The target was a STAS/SEC14 domain-containing protein from Fulvivirga.

Target sequence: MRLFSHEKLTISVEETQGLKYIKEEWSGILTSTIFHKLIYQSLDIYKKELKALKGKNDHFLLLADVSKLELISSKDIEWLTDEINPKYEELGFTKQAVIVPKSQMAQTTVAEYEGQTGGFDTKMFTDELAAKRWFLSLKNEE

Starting minibinder sequence: GLEAMYERFMAMLEEMLAAANGPPREVAAMVERLFAYALEVLERIEELKLTDPELGERMHRAVIKALREGDELYKIDMQKIQEMEENQ

Co-folded model of the target and the binder:
């Protein structure tokens, strides 16, 4: 089910073997103005929608597909970590799978994000199938 | 202003290309600085497009082309850095 559509970002509810997760697809070059705007729009969507989507699990699962991301600044990665990750945690997100960018210039910056977790556990994957297997493994741990 | 920022960006590109065969860590660092500055220039180019769309699009394409050249160098030099570390 699509929740949001923009040139640089789509957000949808996806499902794998009965397990629901949020999928974000980011693409292109993200200047700070556009990135901040889209992040705050996503937060507004999640505030309205995620309670209905949460179900029995205490985990919201996020798949951030940044395979088509071309460039984002290190300053915006720091901003995301410092200002936005606490807001995601407050909404109930606990796990994030990131599909790494194909662009080398984006890969290095996105790698800085890994391991900055508080309560928002993030892992990097080269493909979506591996990320889904990780999500399914969390189901077995309940 | 944007004209001065754009001229600086193009000077950074020329320096990067002139030094492209240099030590991989130094070239990679030059490319990273180019990438960071390009995002600032692109912010201003987006503002320019509101008042002069033809010039804005021309400048945007030039910055994108430069970023692609930088990305190709970055791939090469990051691979060289990785190989150097594996040989330690």
């Amino acid at each position: 089910m699509r929740l949001f559509s923009h040139e640089k970002l789509t957000i949808s509810v996806e499902e794998t073997q009965g397990l629901k997760y949020i999928k974000e697809e980011w693409s292109g070059i993200l200047t700070s103005t556009i990135f901040h705007k889209l992040i705050y729009q996503s937060l507004d969507i999640y505030k309205k929608e995620l309670k209905a989507l949460k179900g029995k699990n205490d985990h919201f699962l996020l798949l951030a597909d940044v395979s088509k991301l071309e460039l984002i600044s290190s300053k915006d990665i720091e901003w995301l970590t410092d200002e936005i990750n606490p807001k995601y945690e407050e909404l109930g997100f606990t796990k994030q799978a990131v599909i790494v960018p194909k662009s080398q210039m984006a890969q290095t910056t996105v790698a800085e994000y890994e391991g900055q977790t508080g309560g928002f556990d993030t892992k990097m994957f080269t493909d979506e199938l591996a990320a889904k297997r990780w999500f399914l493994s969390l189901k077995n741990e309940e | 202003g944007l004209e001065a920022m754009y001229e600086r960006f193009m000077a950074m590109l020329e320096e990067m290309l002139a030094a492209a065969n240099g030590p991989p860590r130094e070239v990679a660092a030059m490319v990273e600085r180019l990438f960071a500055y390009a995002l600032e220039v692109l912010e201003r180019i987006e503002e320019l497009k509101l008042t002069d769309p033809e010039l804005g699009e021309r400048m945007h394409r030039a910055v994108i082309k430069a970023l692609r050249e930088g990305d190709e160098l970055y791939k090469i030099d990051m691979q060289k850095i990785q190989e150097m570390e594996e040989n330690q």

All structures and binding changes were computed by a structure prediction model, not measured.

## Candidate 1

The binder received E43F, E46D, D71T and Y74F. In helix 2, E43 had hydrogen-bonded to target S32 and T33, while E46 had no steady contact. In helix 3, D71 had hydrogen-bonded to the target's M105 backbone and Y74 to its T108. Predicted affinity decreased sharply, and the model could not place the binder reliably. Neither phenylalanine could make its predecessor's hydrogen bonds, a plausible cause.

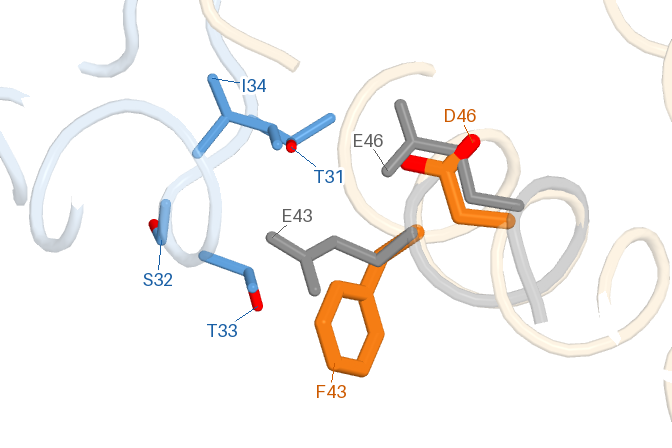
E43F and E46D, overlaid on the earlier pose near target T31–I34, with old side chains gray, new ones orange and target residues blue. In every panel, a dashed line is a polar contact in that particular model; the description keeps to bonds found in a majority of the models.

## Candidate 2

F35R, L42F, E43S and Y74N altered binder residues touching target L71 and M105 (F35), I29 (L42), T31–T33 (E43), and Q104, M105 and T108 (Y74). The set was predicted to impair binding severely, leaving no dependable pose. A charged arginine against nonpolar L71 and M105 was one likely liability.

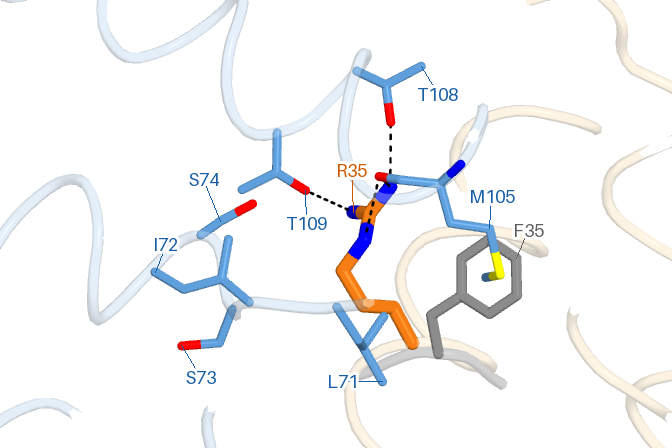
F35R near target L71, M105 and T109.

## Candidate 3

E14R in helix 1 and Q82K in helix 3 replaced binder residues with no steady target contact. The pair was predicted to improve binding and became the current lead. The new residues also lacked steady contacts, so the interface offered no explanation.

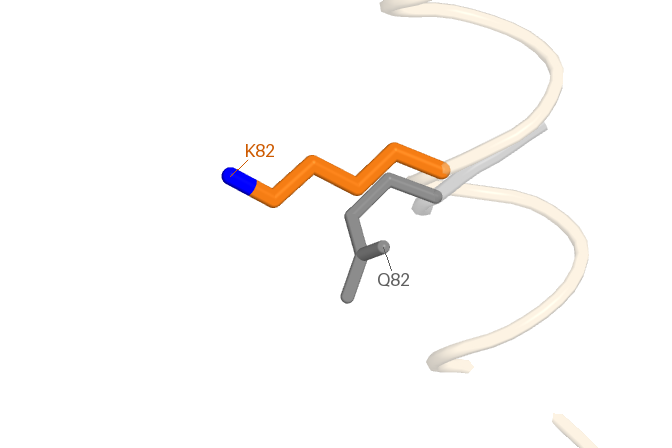
Q82K, with no target residue close enough to draw.

## Candidate 4

E43Q and I64F changed the binder glutamate bonded to target T31 and T33 and a helix 3 isoleucine that grazed target I29. Predicted affinity fell steeply relative to the current lead. F64 packed against target I29 and E70, but Q43 lost the hydrogen bonds to T31 and the T33 backbone. Glutamine, a weaker acceptor than glutamate, may have suited this site poorly, although the bulkier F64 could have contributed.

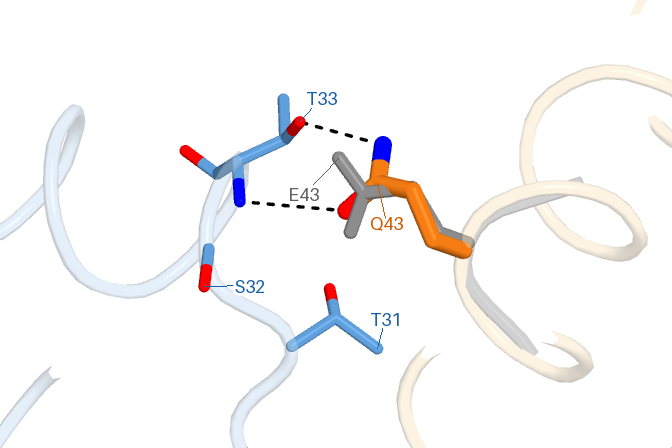
E43Q near target T31, S32 and T33.

## Candidate 5

D71I and Y74N replaced the binder residues hydrogen-bonded to the target's M105 backbone and T108, respectively. A large decrease in predicted affinity followed, with no trustworthy pose. Isoleucine's side chain cannot hydrogen-bond and asparagine offers less packing surface than tyrosine, so helix 3 probably lost its hold.

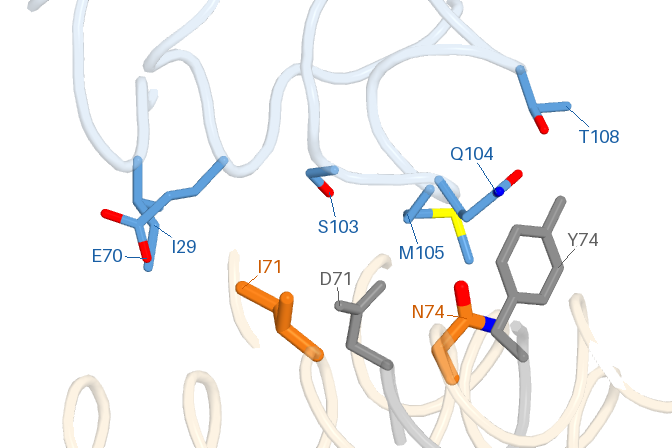
Y74N and D71I near target Q104, M105 and T108.

## Candidate 6

A62E, I64V, K75A and M78L all lay in binder helix 3. A62 had no steady contact, I64 brushed target I29, and K75 and M78 rested against target Q104. Predicted affinity increased, and all four edits joined the current lead. V64 packed against I29, A75 and L78 kept contact with Q104, and binder D71 gained a hydrogen bond to the Q104 backbone. The helix may have seated more closely, but no single edit could be credited.

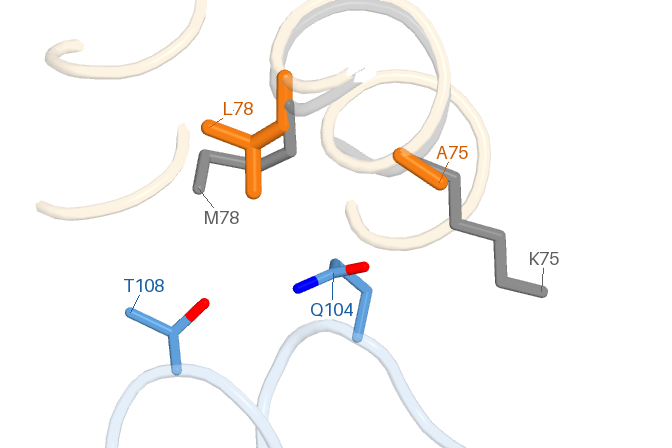
M78L and K75A near target Q104 and T108.

## Candidate 7

The binder edits were L39I, E43L, E46F and L67A. L39 and L67 had packed against target L71, L39 also against S73, and E43 had bonded to target S32 and T33; E46 had no steady partner. They were predicted to impair binding greatly, and the pose became uncertain. Losing E43's hydrogen bonds while reducing the cover over L71 was a plausible reason.

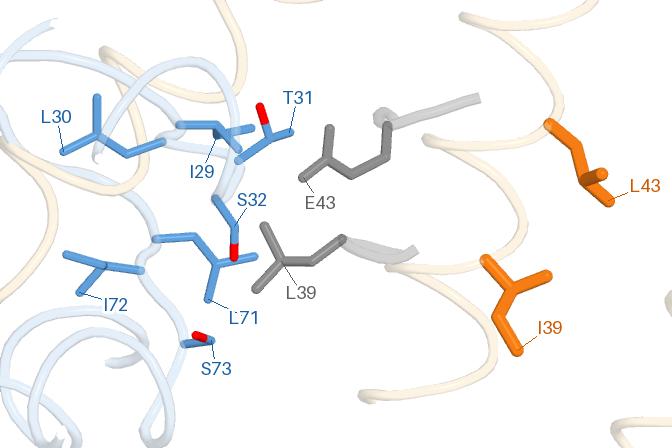
L39I and E43L, overlaid on the earlier pose near target T31, S32 and L71.

## Candidate 8

F35D, E43M, Y74E and A75S changed binder contacts with target L71 and M105 (F35), T31–T33 (E43), Q104, M105 and T108 (Y74), and Q104 (A75). Predicted affinity dropped sharply, and no reliable complex emerged. Carboxylates replacing the aromatic rings beside M105 were probably costly, as was a methionine unable to reproduce E43's bonds.

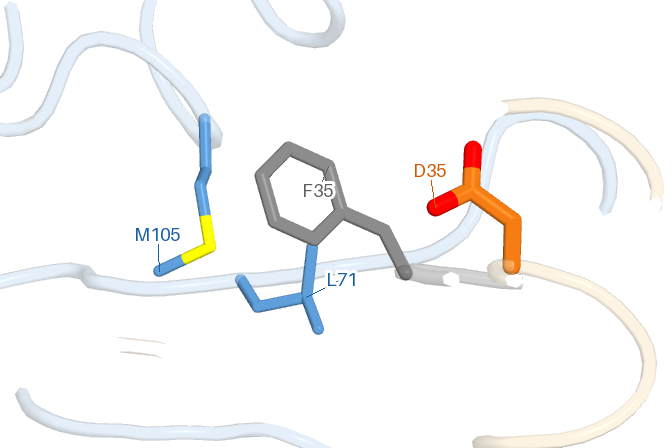
F35D, overlaid on the earlier pose near target L71 and M105.

## Candidate 9

L13F, R14D, N21D and K82Q affected binder helix 1, a loop and helix 3, at positions without steady target contacts. Predicted affinity was essentially unchanged, and the current lead was kept. No new contacts formed. Removing both positive charges introduced in candidate 3 had little apparent cost, which argued against a simple charge explanation for that gain.

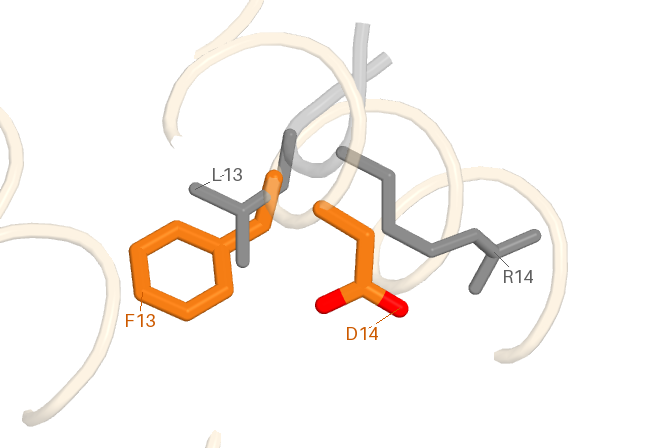
L13F and R14D, with no target residue close enough to draw.

## Candidate 10

L39F, L67G, R68M and A75N replaced both binder leucines on target L71, an arginine salt-bridged to target E70, and an alanine on target Q104. The combination was predicted to impair binding severely, with no credible placement. Methionine could not keep the salt bridge, and glycine probably removed packing while destabilizing helix 3.

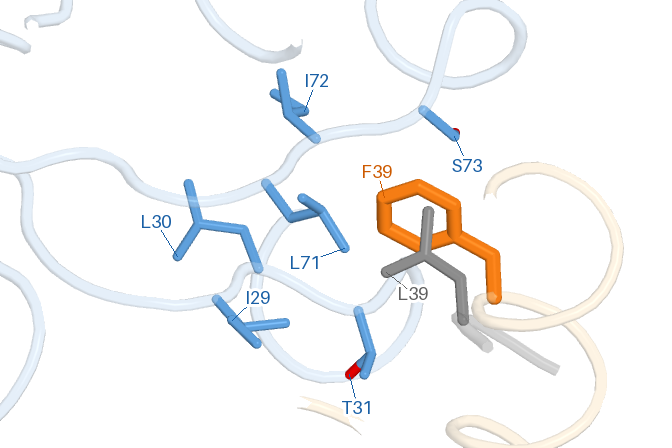
L39F near target T31, L71 and S73.

## Candidate 11

L39K, L67M, R68F and Y74S altered the binder's leucine contacts with target L71, its salt bridge to E70 and its tyrosine contacts with Q104, M105 and T108. Predicted affinity decreased greatly, and the binder's position was unresolved. A lysine charge beside nonpolar L71 and the forfeited salt bridge were both plausible causes.

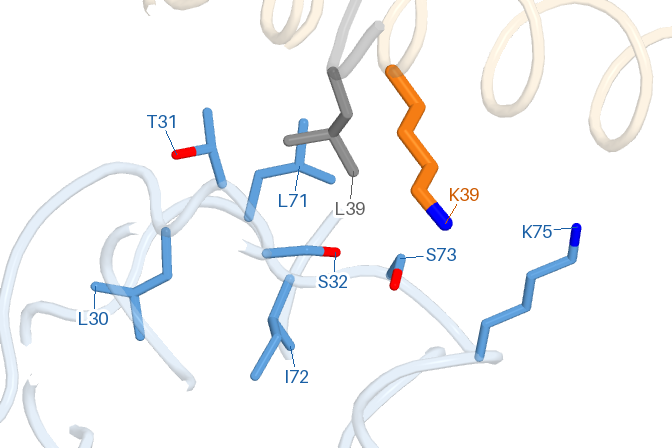
L39K, overlaid on the earlier pose near target T31, L71 and S73.

## Candidate 12

L39F and E43A changed the binder leucine on target L71 and S73 and the glutamate bonded to target S32 and T33. The predicted loss of affinity was large. F39 additionally reached target T31 and S32, but A43 only skimmed T31, and binder Y74 lost its bond to target T108. The added packing apparently did not replace the hydrogen bonds, and the ring may itself have fitted poorly.

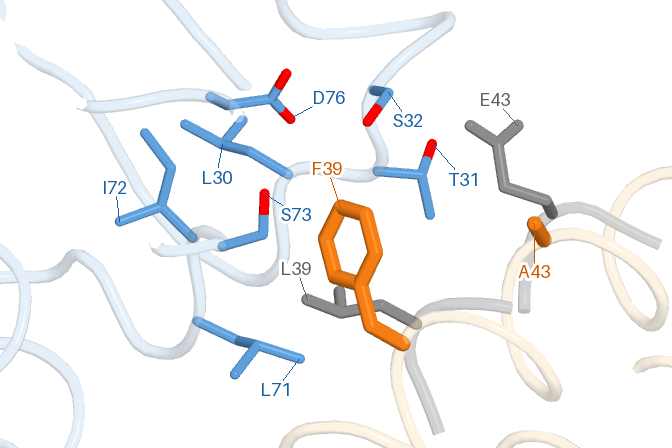
L39F and E43A near target T31, S32, L71 and S73.

## Candidate 13

F35I alone replaced the binder ring lying against target L71 and M105. It was predicted to improve binding and entered the current lead. I35 kept both contacts, and binder V31 gained packing on target M105 and T108. The smaller nonpolar side chain may have let helix 2 settle closer. The gain came although binder Y74 lost its M105 contact and T108 hydrogen bond, and binder E32 approached the like-charged target E112.

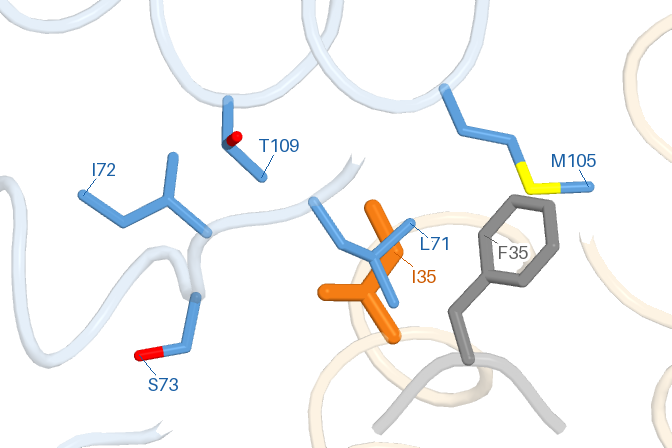
F35I near target L71, M105 and T109.

## Candidate 14

I35F restored the binder's phenylalanine at target L71 and M105, while V64Y replaced the valine on target I29. Predicted affinity decreased. Y64 hydrogen-bonded to target E70 and binder Y74 regained its bond to T108, but binder V31 lost its packing. Reversing the previous edit could explain the decline, leaving the effect of Y64 uncertain.

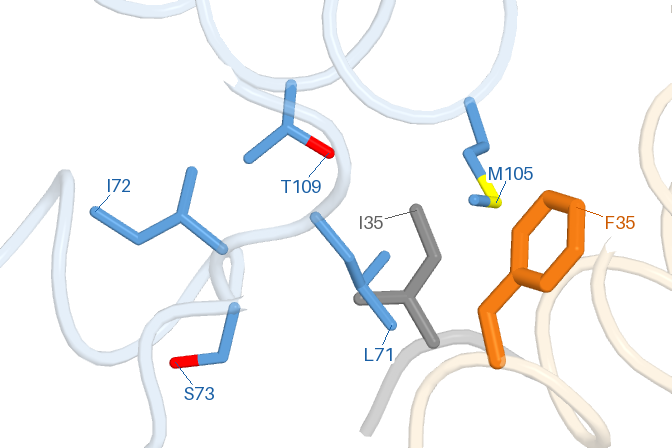
I35F near target L71, M105 and T109.

## Candidate 15

A38S added a hydroxyl to a binder helix 2 residue that only grazed target L71. Predicted affinity stayed about level, and the edit was not retained. Serine made the same marginal contact, suggesting that this edge position tolerated either small residue.

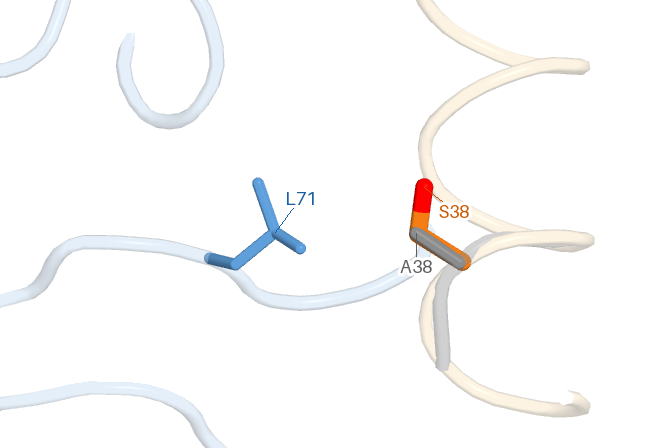
A38S near target L71.

## Candidate 16

D71S shortened the binder aspartate that hydrogen-bonded to target S103 and the backbone of Q104 and M105. This edit was predicted to impair binding. S71 kept only packing against M105. A carboxylate suits the exposed backbone NH groups at the start of a helix, and serine, shorter and uncharged, probably could not cap this target helix in the same way.

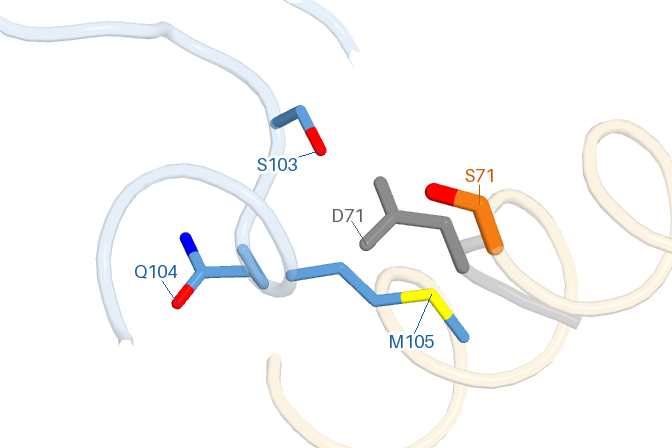
D71S near target S103, Q104 and M105.

## Candidate 17

L39F, this time alone, enlarged the binder leucine nestled among target T31, L71, I72 and S73. Predicted affinity decreased sharply. F39 additionally touched target I29 and L30, but binder L42 lost contact with I29 and binder E43 lost its packing and hydrogen bond with T31. The ring probably displaced its neighbors, and may also have contributed to the losses in candidates 10 and 12.

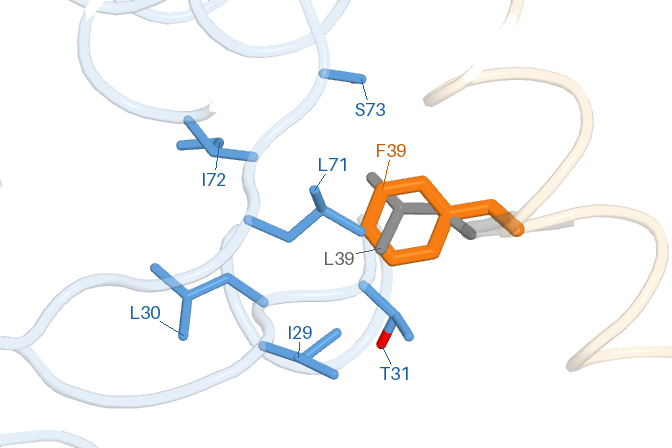
L39F near target I29–T31 and L71–S73.

## Candidate 18

L42Y, E43Y, L67I and L78Y changed binder residues contacting target I29, T31 and T33, L71, and Q104, respectively. The set was predicted to impair binding heavily. Y42 gained a hydrogen bond to target K8, and I67 and Y78 kept their partners, but Y43 scarcely reached T31 and binder V64 left I29. Loss of the glutamate's hydrogen bonds was again a likely contributor.

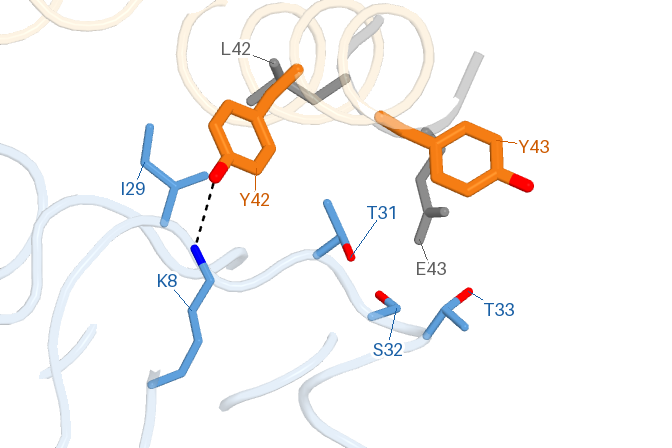
E43Y and L42Y near target K8, I29, T31 and T33.

## Candidate 19

The binder received A28T, I35D, L67M and A75Q. I35 had packed on target L71 and M105 and L67 on L71, while A28 and A75 lightly touched target T108 and Q104, respectively. Predicted affinity fell steeply. M67 additionally reached target I29, but D35 lost M105, T28 made no steady contact, and binder V31 left T108. A charge against the nonpolar patch was the most plausible cause, though it was not tested alone.

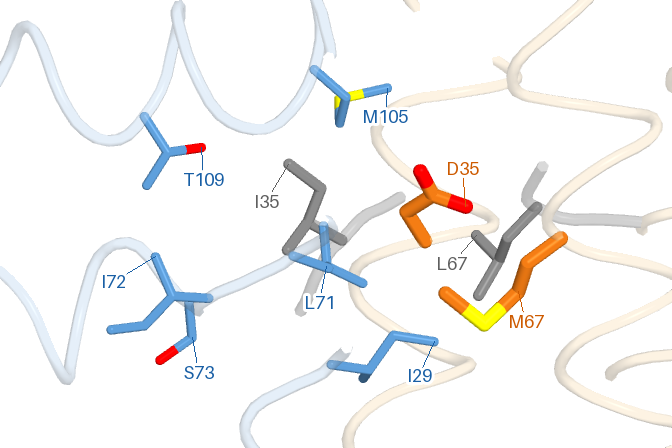
I35D and L67M near target I29, L71 and M105.

## Final design and target preferences

Candidate 13 was the best design, with a confidently modelled interface and much higher predicted affinity than the start. It carried E14R, F35I, A62E, I64V, K75A, M78L and Q82K.

Final sequence: GLEAMYERFMAMLREMLAAANGPPREVAAMVERLIAYALEVLERIEELKLTDPELGERMHREVVKALREGDELYAIDLQKIKEMEENQ

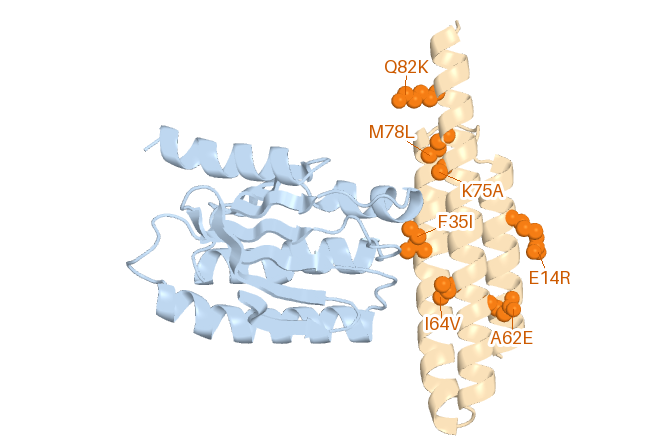
The final complex, with the target pale blue, the binder pale orange and side chains differing from the start as orange spheres.

The predictions favored moderately sized aliphatic side chains on the target's L71 and M105 patch, supplied by binder V31, I35, L39 and L67. Single edits supported isoleucine over phenylalanine at 35 and leucine over phenylalanine at 39. Binder L42 and V64 covered target I29, while Y74 and L78 rested on target Q104.

Around this core, the predictions favored an aspartate at binder 71 to bond with target S103–M105 and a glutamate at 43 for target T31 and T33, with R68 paired to target E70. Every candidate replacing E43, R68 or Y74 had much lower predicted affinity, but each carried other edits, so only D71 among these polar residues was tested alone. The features to avoid were charges at binder 35 or 39, aromatic bulk at either position, and extra packing gained at the expense of the hydrogen bonds from E43 and D71.